Redesigning a minibinder for a HigA family antidote protein

Our target is the addiction module antidote protein of the HigA family from Bradyrhizobium.

Here is its sequence: MTERRPTSPGEVLREEFLTPCVITQEELAEAMGVSRFRVNEIVNGKRAITAETAILLSKALGTSAKLWMNLQTAVDLFDAEKKLAGAADAVRCLLPATEMPA

And here is the minibinder we start from: MEKYRVEVDLERLSDDKAKVHISLYDEDSGELVFSTSAEFNIPDKKIFLVVMESDNFFFVIRIEGGRLRAVRVYDLNGFLVSSRDAIIEIR

Predicted complex (target, then binder):
Amino acid sequence: MTERRPTSPGEVLREEFLTPCVITQEELAEAMGVSRFRVNEIVNGKRAITAETAILLSKALGTSAKLWMNLQTAVDLFDAEKKLAGAADAVRCLLPATEMPA
Amino acid sequence: MEKYRVEVDLERLSDDKAKVHISLYDEDSGELVFSTSAEFNIPDKKIFLVVMESDNFFFVIRIEGGRLRAVRVYDLNGFLVSSRDAIIEIR
Repeated sequence: MTERRPTSPGEVLREEFLTPCVITQEELAEAMGVSRFRVNEIVNGKRAITAETAILLSKALGTSAKLWMNLQTAVDLFDAEKKLAGAADAVRCLLPATEMPA
Repeated sequence: MEKYRVEVDLERLSDDKAKVHISLYDEDSGELVFSTSAEFNIPDKKIFLVVMESDNFFFVIRIEGGRLRAVRVYDLNGFLVSSRDAIIEIR
């Protein structure tokens, strides 16, 4: 259930990596080879994580790139569903959906 | 909220290498749902993270001064599903 907004990749980056390890946005930017402003926008949720950025983060922070892409996908789907609201309900179903027992 | 209880243990293997063990238990049934371990090189840093990933979760383990200080467990949709913010000594 996605009633709550997922923790954004910027939130995870700041709260789980940067703040606890006393890593500045400038240090991260230098490690990634990108501008400090790009890192700031990612942390503040003003810039989506692209596949390139996910790879750079993974190398800098010792994660997979997929970790960052999964976080971005989750927040993007949440935000899109909220924006679409009732418009998505108007979409005509062209193929049957399957309902699998859990 | 927490569907799972996480247990984490650190084992020093040498002056510059350690092993982390993670067990994740279903909070209601008490059953073990996931367990793994990984070896890592101890960096020349007072504070650092070990990140472990599975098909269903990722784990952020913060180590400070040779001690486990926190573990955070997220599902793949970005929800925090378990955490411990406690000092745990290396065995």

All the structures and binding effects here are computed predictions, and experiments might show something different.

We begin with R to Y at position 72 of the binder, and with this change, predicted binding weakens sharply. In the parent, meaning the best design so far, R72 rests against the target's E16 and forms a salt bridge with it. Tyrosine still lies against E16, and the binder's V60 gains a contact with the target's F17, but the salt bridge is gone. The likely cost is the missing positive charge, and we keep R72.

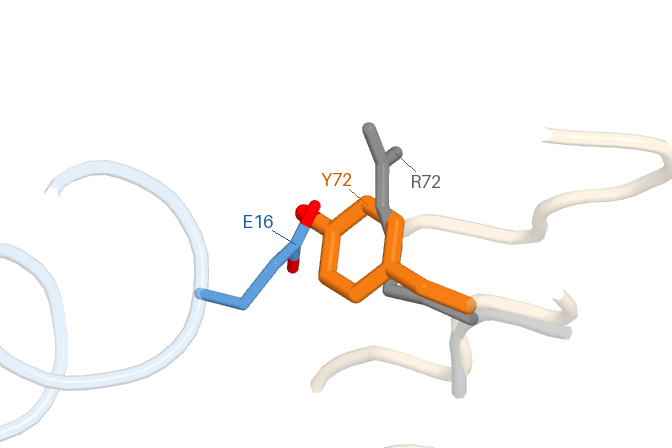
R to Y at binder position 72 beside the target's E16, with the old side chain in gray, the new one in orange and the target in blue. Here and below, any dashes link polar atoms that lie close in one sampled model; the text counts only contacts that most of the models share.

Next comes F to H at position 48, and the predicted verdict on binding is about steady. F48 only grazes the target's C21, and histidine makes no lasting contact with the target, so there is apparently little to lose here. The parent stays as it is.

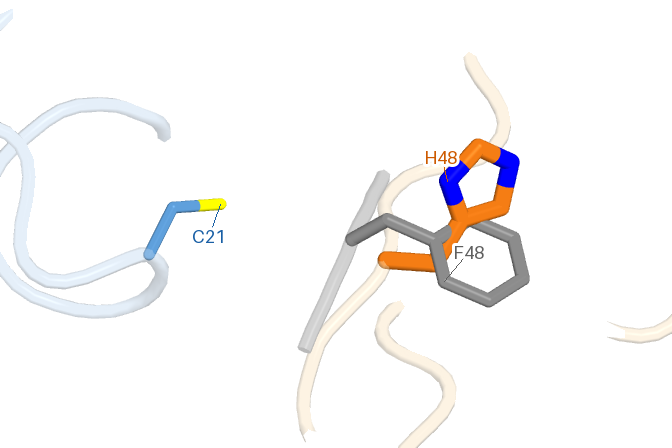
F to H at binder position 48, shown with the target's C21.

It would seem that V to M at position 51 leaves predicted affinity far lower. V51, on the binder's fourth strand, sits against the target's F17 and T63. Methionine keeps only F17, and two places along the strand, the binder's E53 stops packing against the target's S64 and L67. This suggests that the longer side chain fits poorly and unsettles its neighbor.

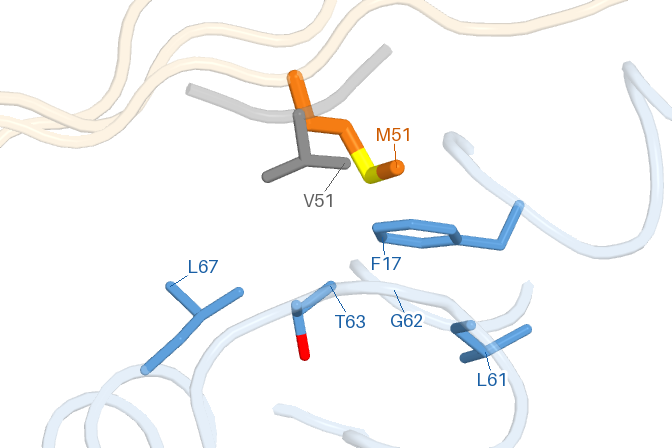
V to M at binder position 51, among the target's F17, L61, G62, T63 and L67.

With V to Q at position 51, modelled binding also falls a long way. Glutamine keeps the contact with the target's F17 and makes a hydrogen bond to the backbone of its L61. But T63 is lost again, the binder's E53 loses the same packing, and its F58 comes away from the target's L71. A longer side chain seems to disturb this site whether it is greasy or polar, so the compact valine stays.

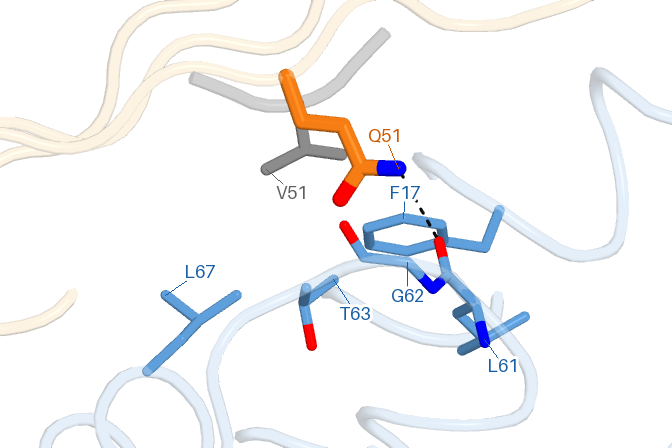
V to Q at binder position 51, among the target's F17, L61, G62, T63 and L67.

For E to L at position 53, the computed verdict is worse binding. E53 hydrogen bonds to both the backbone and the side chain of the target's S64, while lying against S64 and L67. Leucine's side chain cannot make hydrogen bonds, and it settles against the target's K66 instead. That contact appears to be a poor exchange for the polar grip on S64.

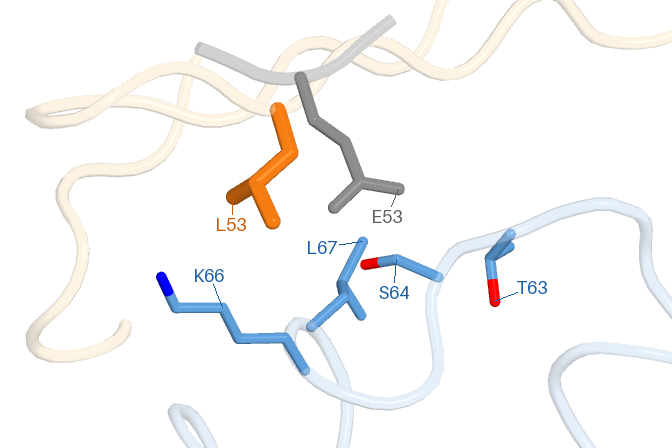
E to L at binder position 53, near the target's T63, S64, K66 and L67.

Now take two changes together, F to Y at position 58 and G to S at position 78, which would seem to leave predicted affinity much lower. In the parent, F58 touches the target's L67 and L71, and the backbone of G78 hydrogen bonds to the target's T7. The mutant cannot be placed on the target with confidence, so we have no new contacts to read and cannot tell which change is responsible.

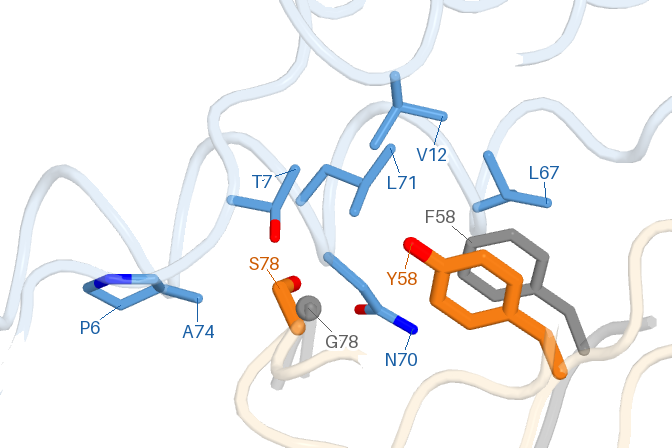
G to S at binder position 78 and F to Y at position 58, with the target's P6, T7, V12, L67, N70, L71 and A74.

With I to Y at position 47 and L to V at position 76, predicted binding improves. I47 touches the target's C21, and the larger tyrosine reaches V22 as well. In a binder loop, L76 brushes the target's N70, while valine brushes both N70 and L71. Meanwhile the binder's Y74 loses its contact with the target's V12. The ring's wider reach is a plausible source of the gain, but neither change is tested alone. Both carry forward, and this mutant becomes the parent.

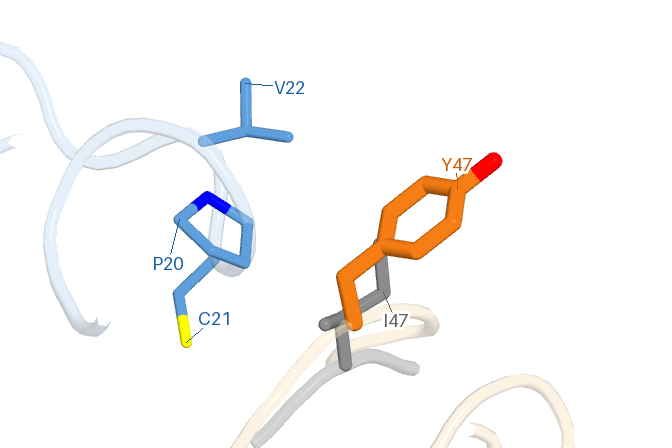
I to Y at binder position 47, beside the target's P20, C21 and V22.

On that parent we make Y to E at position 47, and the modelled verdict is much worse binding. Where tyrosine lies against the target's C21 and V22, glutamate only skims P20 and V22. This patch is largely nonpolar, and a charged group that prefers water is probably a poor partner for it. We keep Y47.

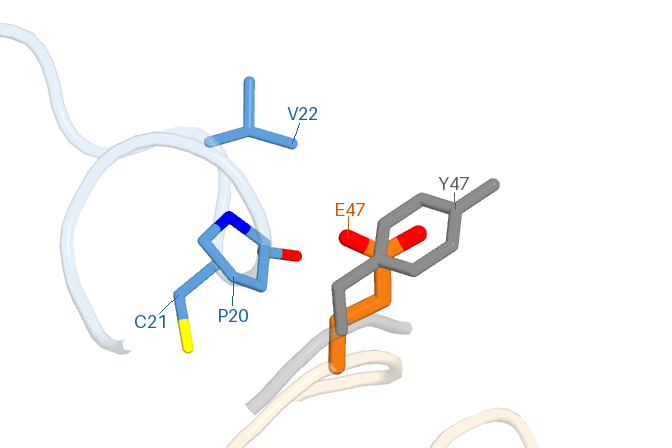
Y to E at binder position 47, beside the target's P20, C21 and V22.

It would seem that R to Q at position 72 leaves computed affinity lower. Glutamine stays against the target's E16 and hydrogen bonds to it, but being neutral, it cannot form arginine's salt bridge. Tyrosine and glutamine both keep touching E16 and both lose ground, which points to the charge as the useful feature of R72.

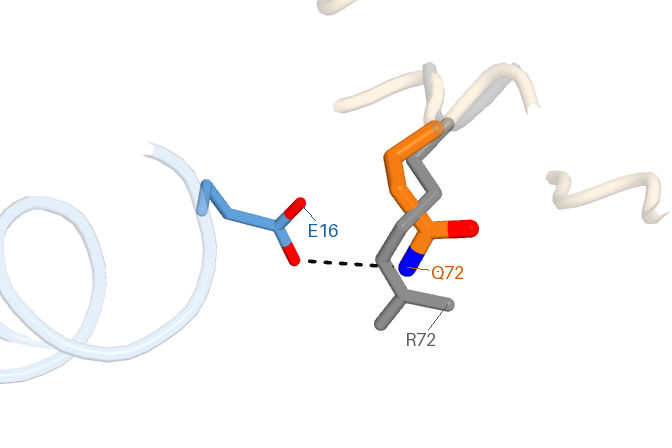
R to Q at binder position 72, shown with the target's E16.

With Y to L at position 74, binding is predicted to strengthen. Y74 lies against the target's T7 and E16 and hydrogen bonds to E16, whereas leucine keeps only the packing against E16. In the adjoining binder loop, N77 now touches the target's P6 and takes over from G78 in making a backbone-to-backbone hydrogen bond with T7, and F79 reaches the target's T2. Elsewhere, the binder's V60 eases away from E16. Perhaps the smaller side chain lets the loop settle better against the target's N-terminal stretch. This mutant is our new parent.

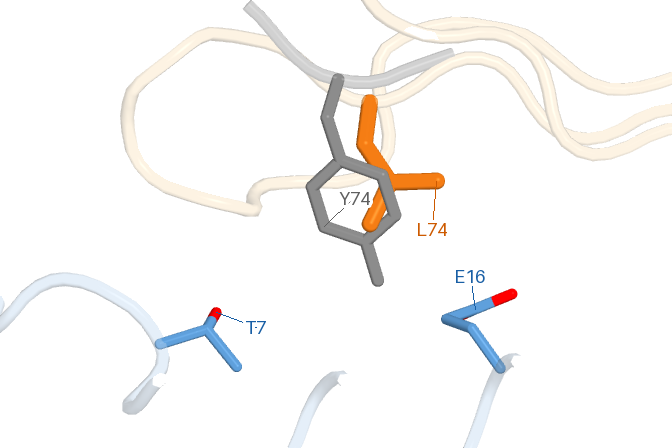
Y to L at binder position 74, next to the target's T7 and E16.

For V to F at position 60, the predicted verdict is weaker binding. V60, on the fifth strand, hardly reaches the target's E16, while phenylalanine presses against both E16 and F17, and the binder's R62 gains a hydrogen bond to the backbone of the target's E15. In exchange, the binder's F58 leaves the target's V12 and L71. The ring may be too bulky here, although the contacts alone do not settle why the trade is unfavorable.

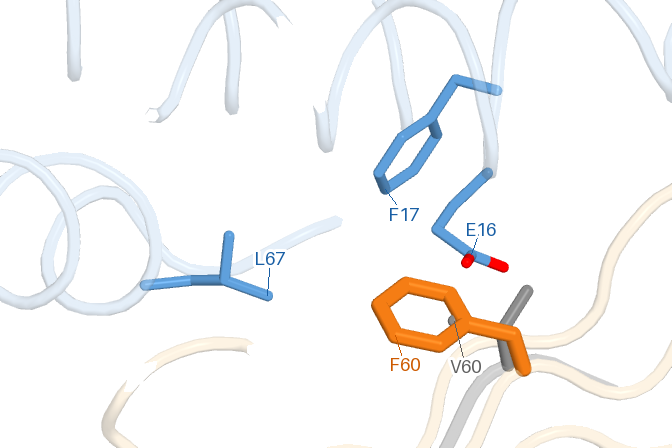
V to F at binder position 60, facing the target's E16, F17 and L67.

It would seem that E to Y at position 53, together with F to Q at position 79, leaves predicted affinity far lower. In the parent, E53 holds the target's S64, and F79 lies across its T2, R4, R5 and P6. No reliable bound arrangement emerges for the mutant. Losing either the acid or the broad aromatic face could be to blame.

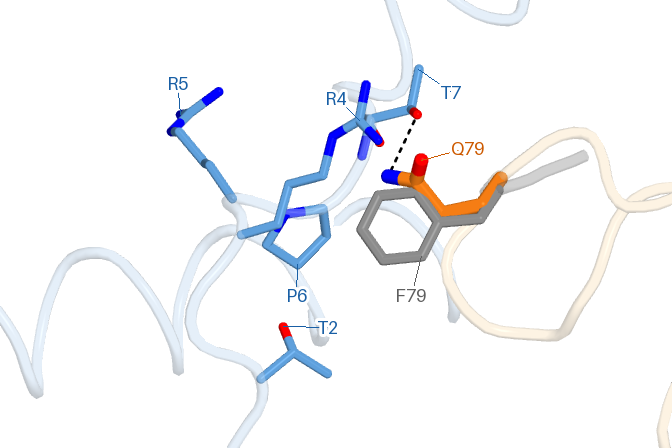
F to Q at binder position 79, with the target's T2, R4, R5, P6 and T7.

With V to D at position 60, modelled binding drops steeply. In place of valine's light touch, aspartate brings a negative charge close to the target's E16, and the binder's F58 again loses the target's L71. Repulsion between the two acids is the natural inference. Valine, small and uncharged, stays.

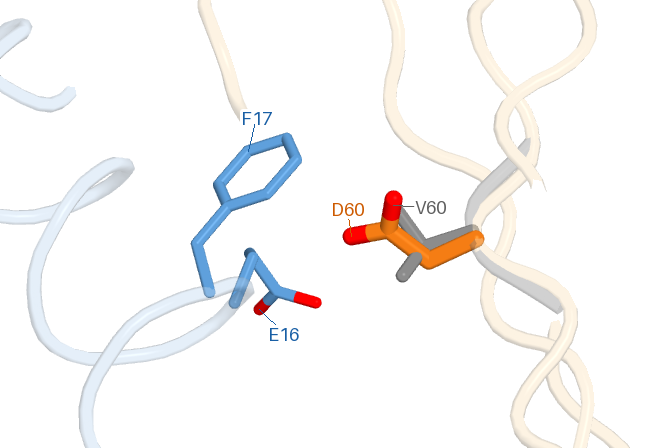
V to D at binder position 60, facing the target's E16 and F17.

For F to H at position 58 with R to S at position 62, the computed verdict is much weaker binding. The parent's F58 covers the target's V12, L67 and L71, while R62 forms a salt bridge with the target's E16 and leans on its P20. The mutant's placement is too uncertain for contacts to explain the loss or to separate the two changes.

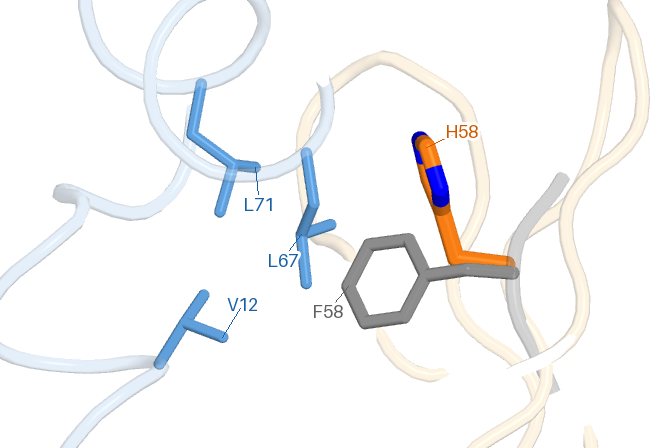
F to H at binder position 58, with the target's V12, L67 and L71.

It would seem that F to N at position 58 with R to Q at position 62 leaves predicted affinity about where it was. Asparagine merely brushes the target's L67, and glutamine keeps the target's P20 but gives up the salt bridge. So neither the ring nor this charge looks essential, though the contacts do not tell us why losing them costs so little. The parent is unchanged.

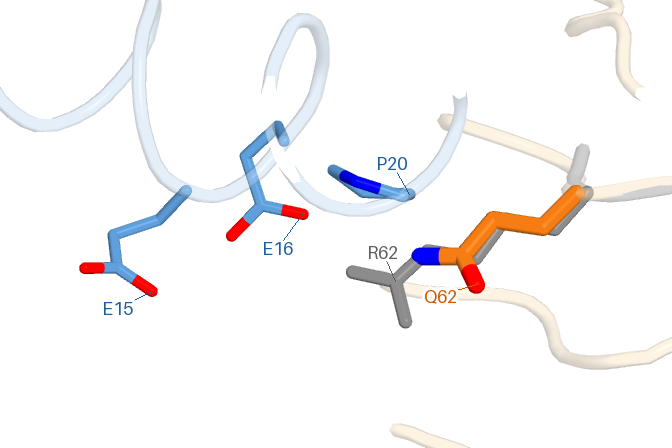
R to Q at binder position 62, near the target's E15, E16 and P20.

With K to L at position 45 and E to L at position 53, computed binding weakens greatly. Position 45, in a loop, makes no lasting target contact either way. L53 rests against the target's K66 and L67, without the hydrogen bonds to S64. That loss probably hurts again, but the parent has changed since we tried L53 alone, so we cannot assign the larger drop to position 45.

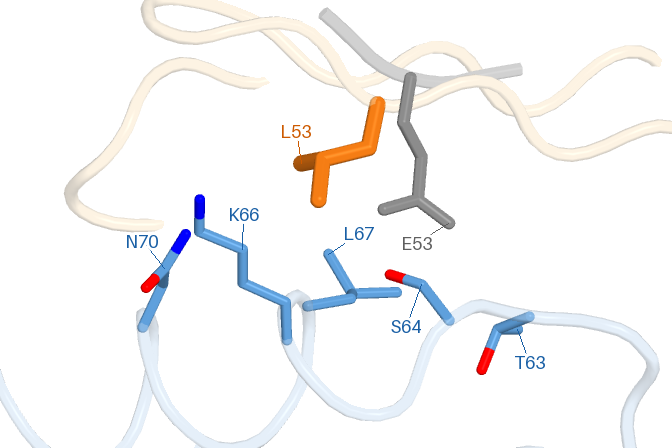
E to L at binder position 53, near the target's T63, S64, K66, L67 and N70.

For L to I at position 49 with E to D at position 53, the predicted verdict is far worse binding. Isoleucine touches the target's F17 and C21 just as leucine does. Aspartate keeps one hydrogen bond to the target's S64 but loses the one to its backbone, along with the packing on S64 and L67. A new salt bridge from the binder's D55 to the target's K66 does not compensate. The shorter acid may simply lack the reach, although this pair does not isolate it.

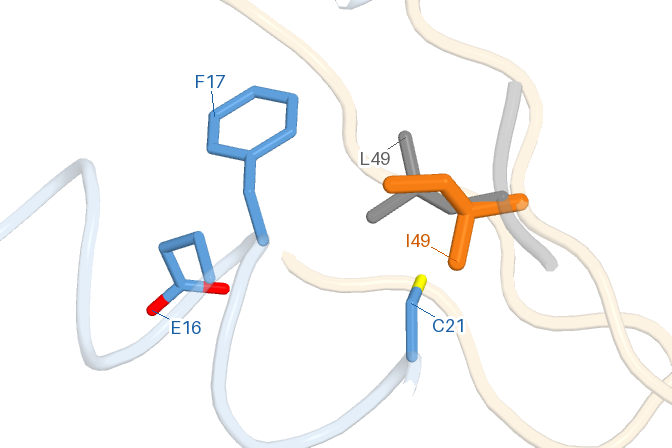
L to I at binder position 49, beside the target's E16, F17 and C21.

It would seem that Y to W at position 47 with E to R at position 53 leaves modelled affinity much lower. In this parent, Y47 only skims the target's P20, C21 and V22, while E53 still grips S64. The mutant has no trustworthy position on the target. Arginine's side chain cannot accept hydrogen bonds as glutamate's does, which is a plausible cause, but the bulkier tryptophan may contribute.

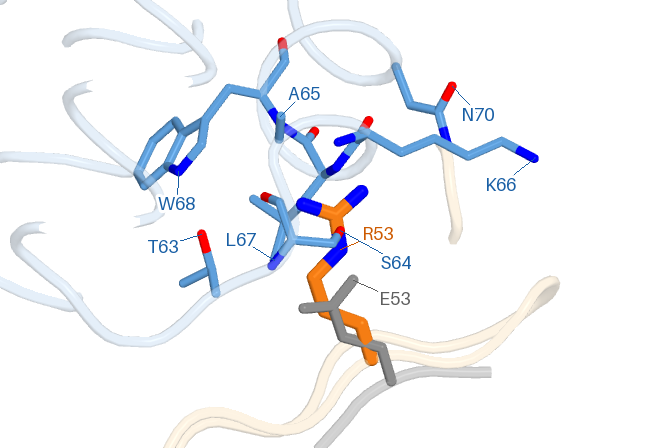
E to R at binder position 53, with the mutant laid onto the parent's pose beside the target's T63, S64, A65, K66, L67, W68 and N70.

With F to N at position 58 on its own, predicted binding holds about steady. The ring's contacts with the target's V12, L67 and L71 shrink to a light touch on L67, while the binder's R62 gains a hydrogen bond to the backbone of the target's E15. Again, the ring appears to matter less than its contacts suggest. We keep the parent.

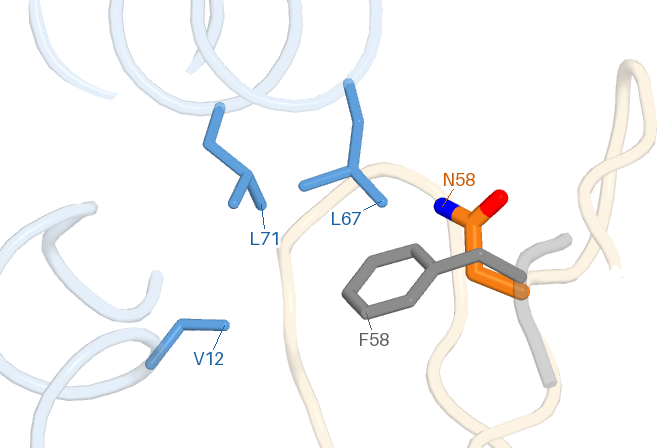
F to N at binder position 58, with the target's V12, L67 and L71.

The best design overall carries I to Y at position 47, Y to L at position 74 and L to V at position 76. Its interface is modelled with confidence, and it is predicted to bind far better than the starting design.

Here is its sequence: MEKYRVEVDLERLSDDKAKVHISLYDEDSGELVFSTSAEFNIPDKKYFLVVMESDNFFFVIRIEGGRLRAVRVLDVNGFLVSSRDAIIEIR

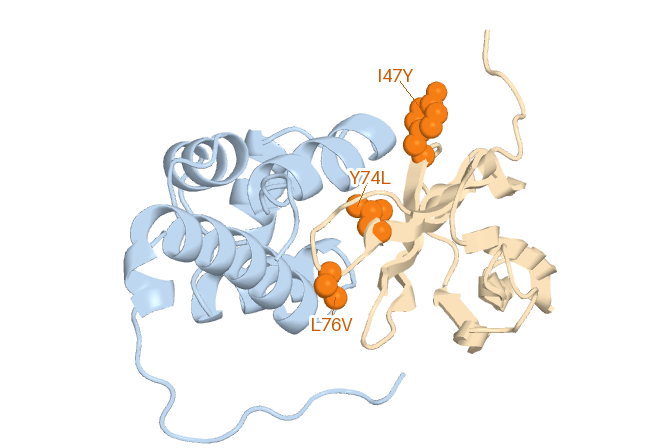
The whole final complex, with the target in pale blue, the binder in pale orange and the side chains that differ from the start as orange spheres.

So what does this target want from a binder? On the fourth strand, the predictions favor glutamate at position 53, hydrogen bonding twice to the target's S64, and a compact valine at 51 against the target's F17 and T63. Beside them, L49 covers the target's F17 and C21. They also favor arginine at 72 to pair with the target's E16, and a small, uncharged residue at 60.

Leucine is preferred to tyrosine at 74, with the binder's N77, G78 and F79 lying along the target's N-terminal stretch. Tyrosine at 47 and valine at 76 are favored as a pair. Positions 58 and 62 allow some freedom, accepting asparagine and glutamine but not histidine and serine together. The predictions argue against replacing E53, lengthening the side chain at 51, removing the charge at 72, putting a bulky ring at 60, or placing an acid at 47 or 60.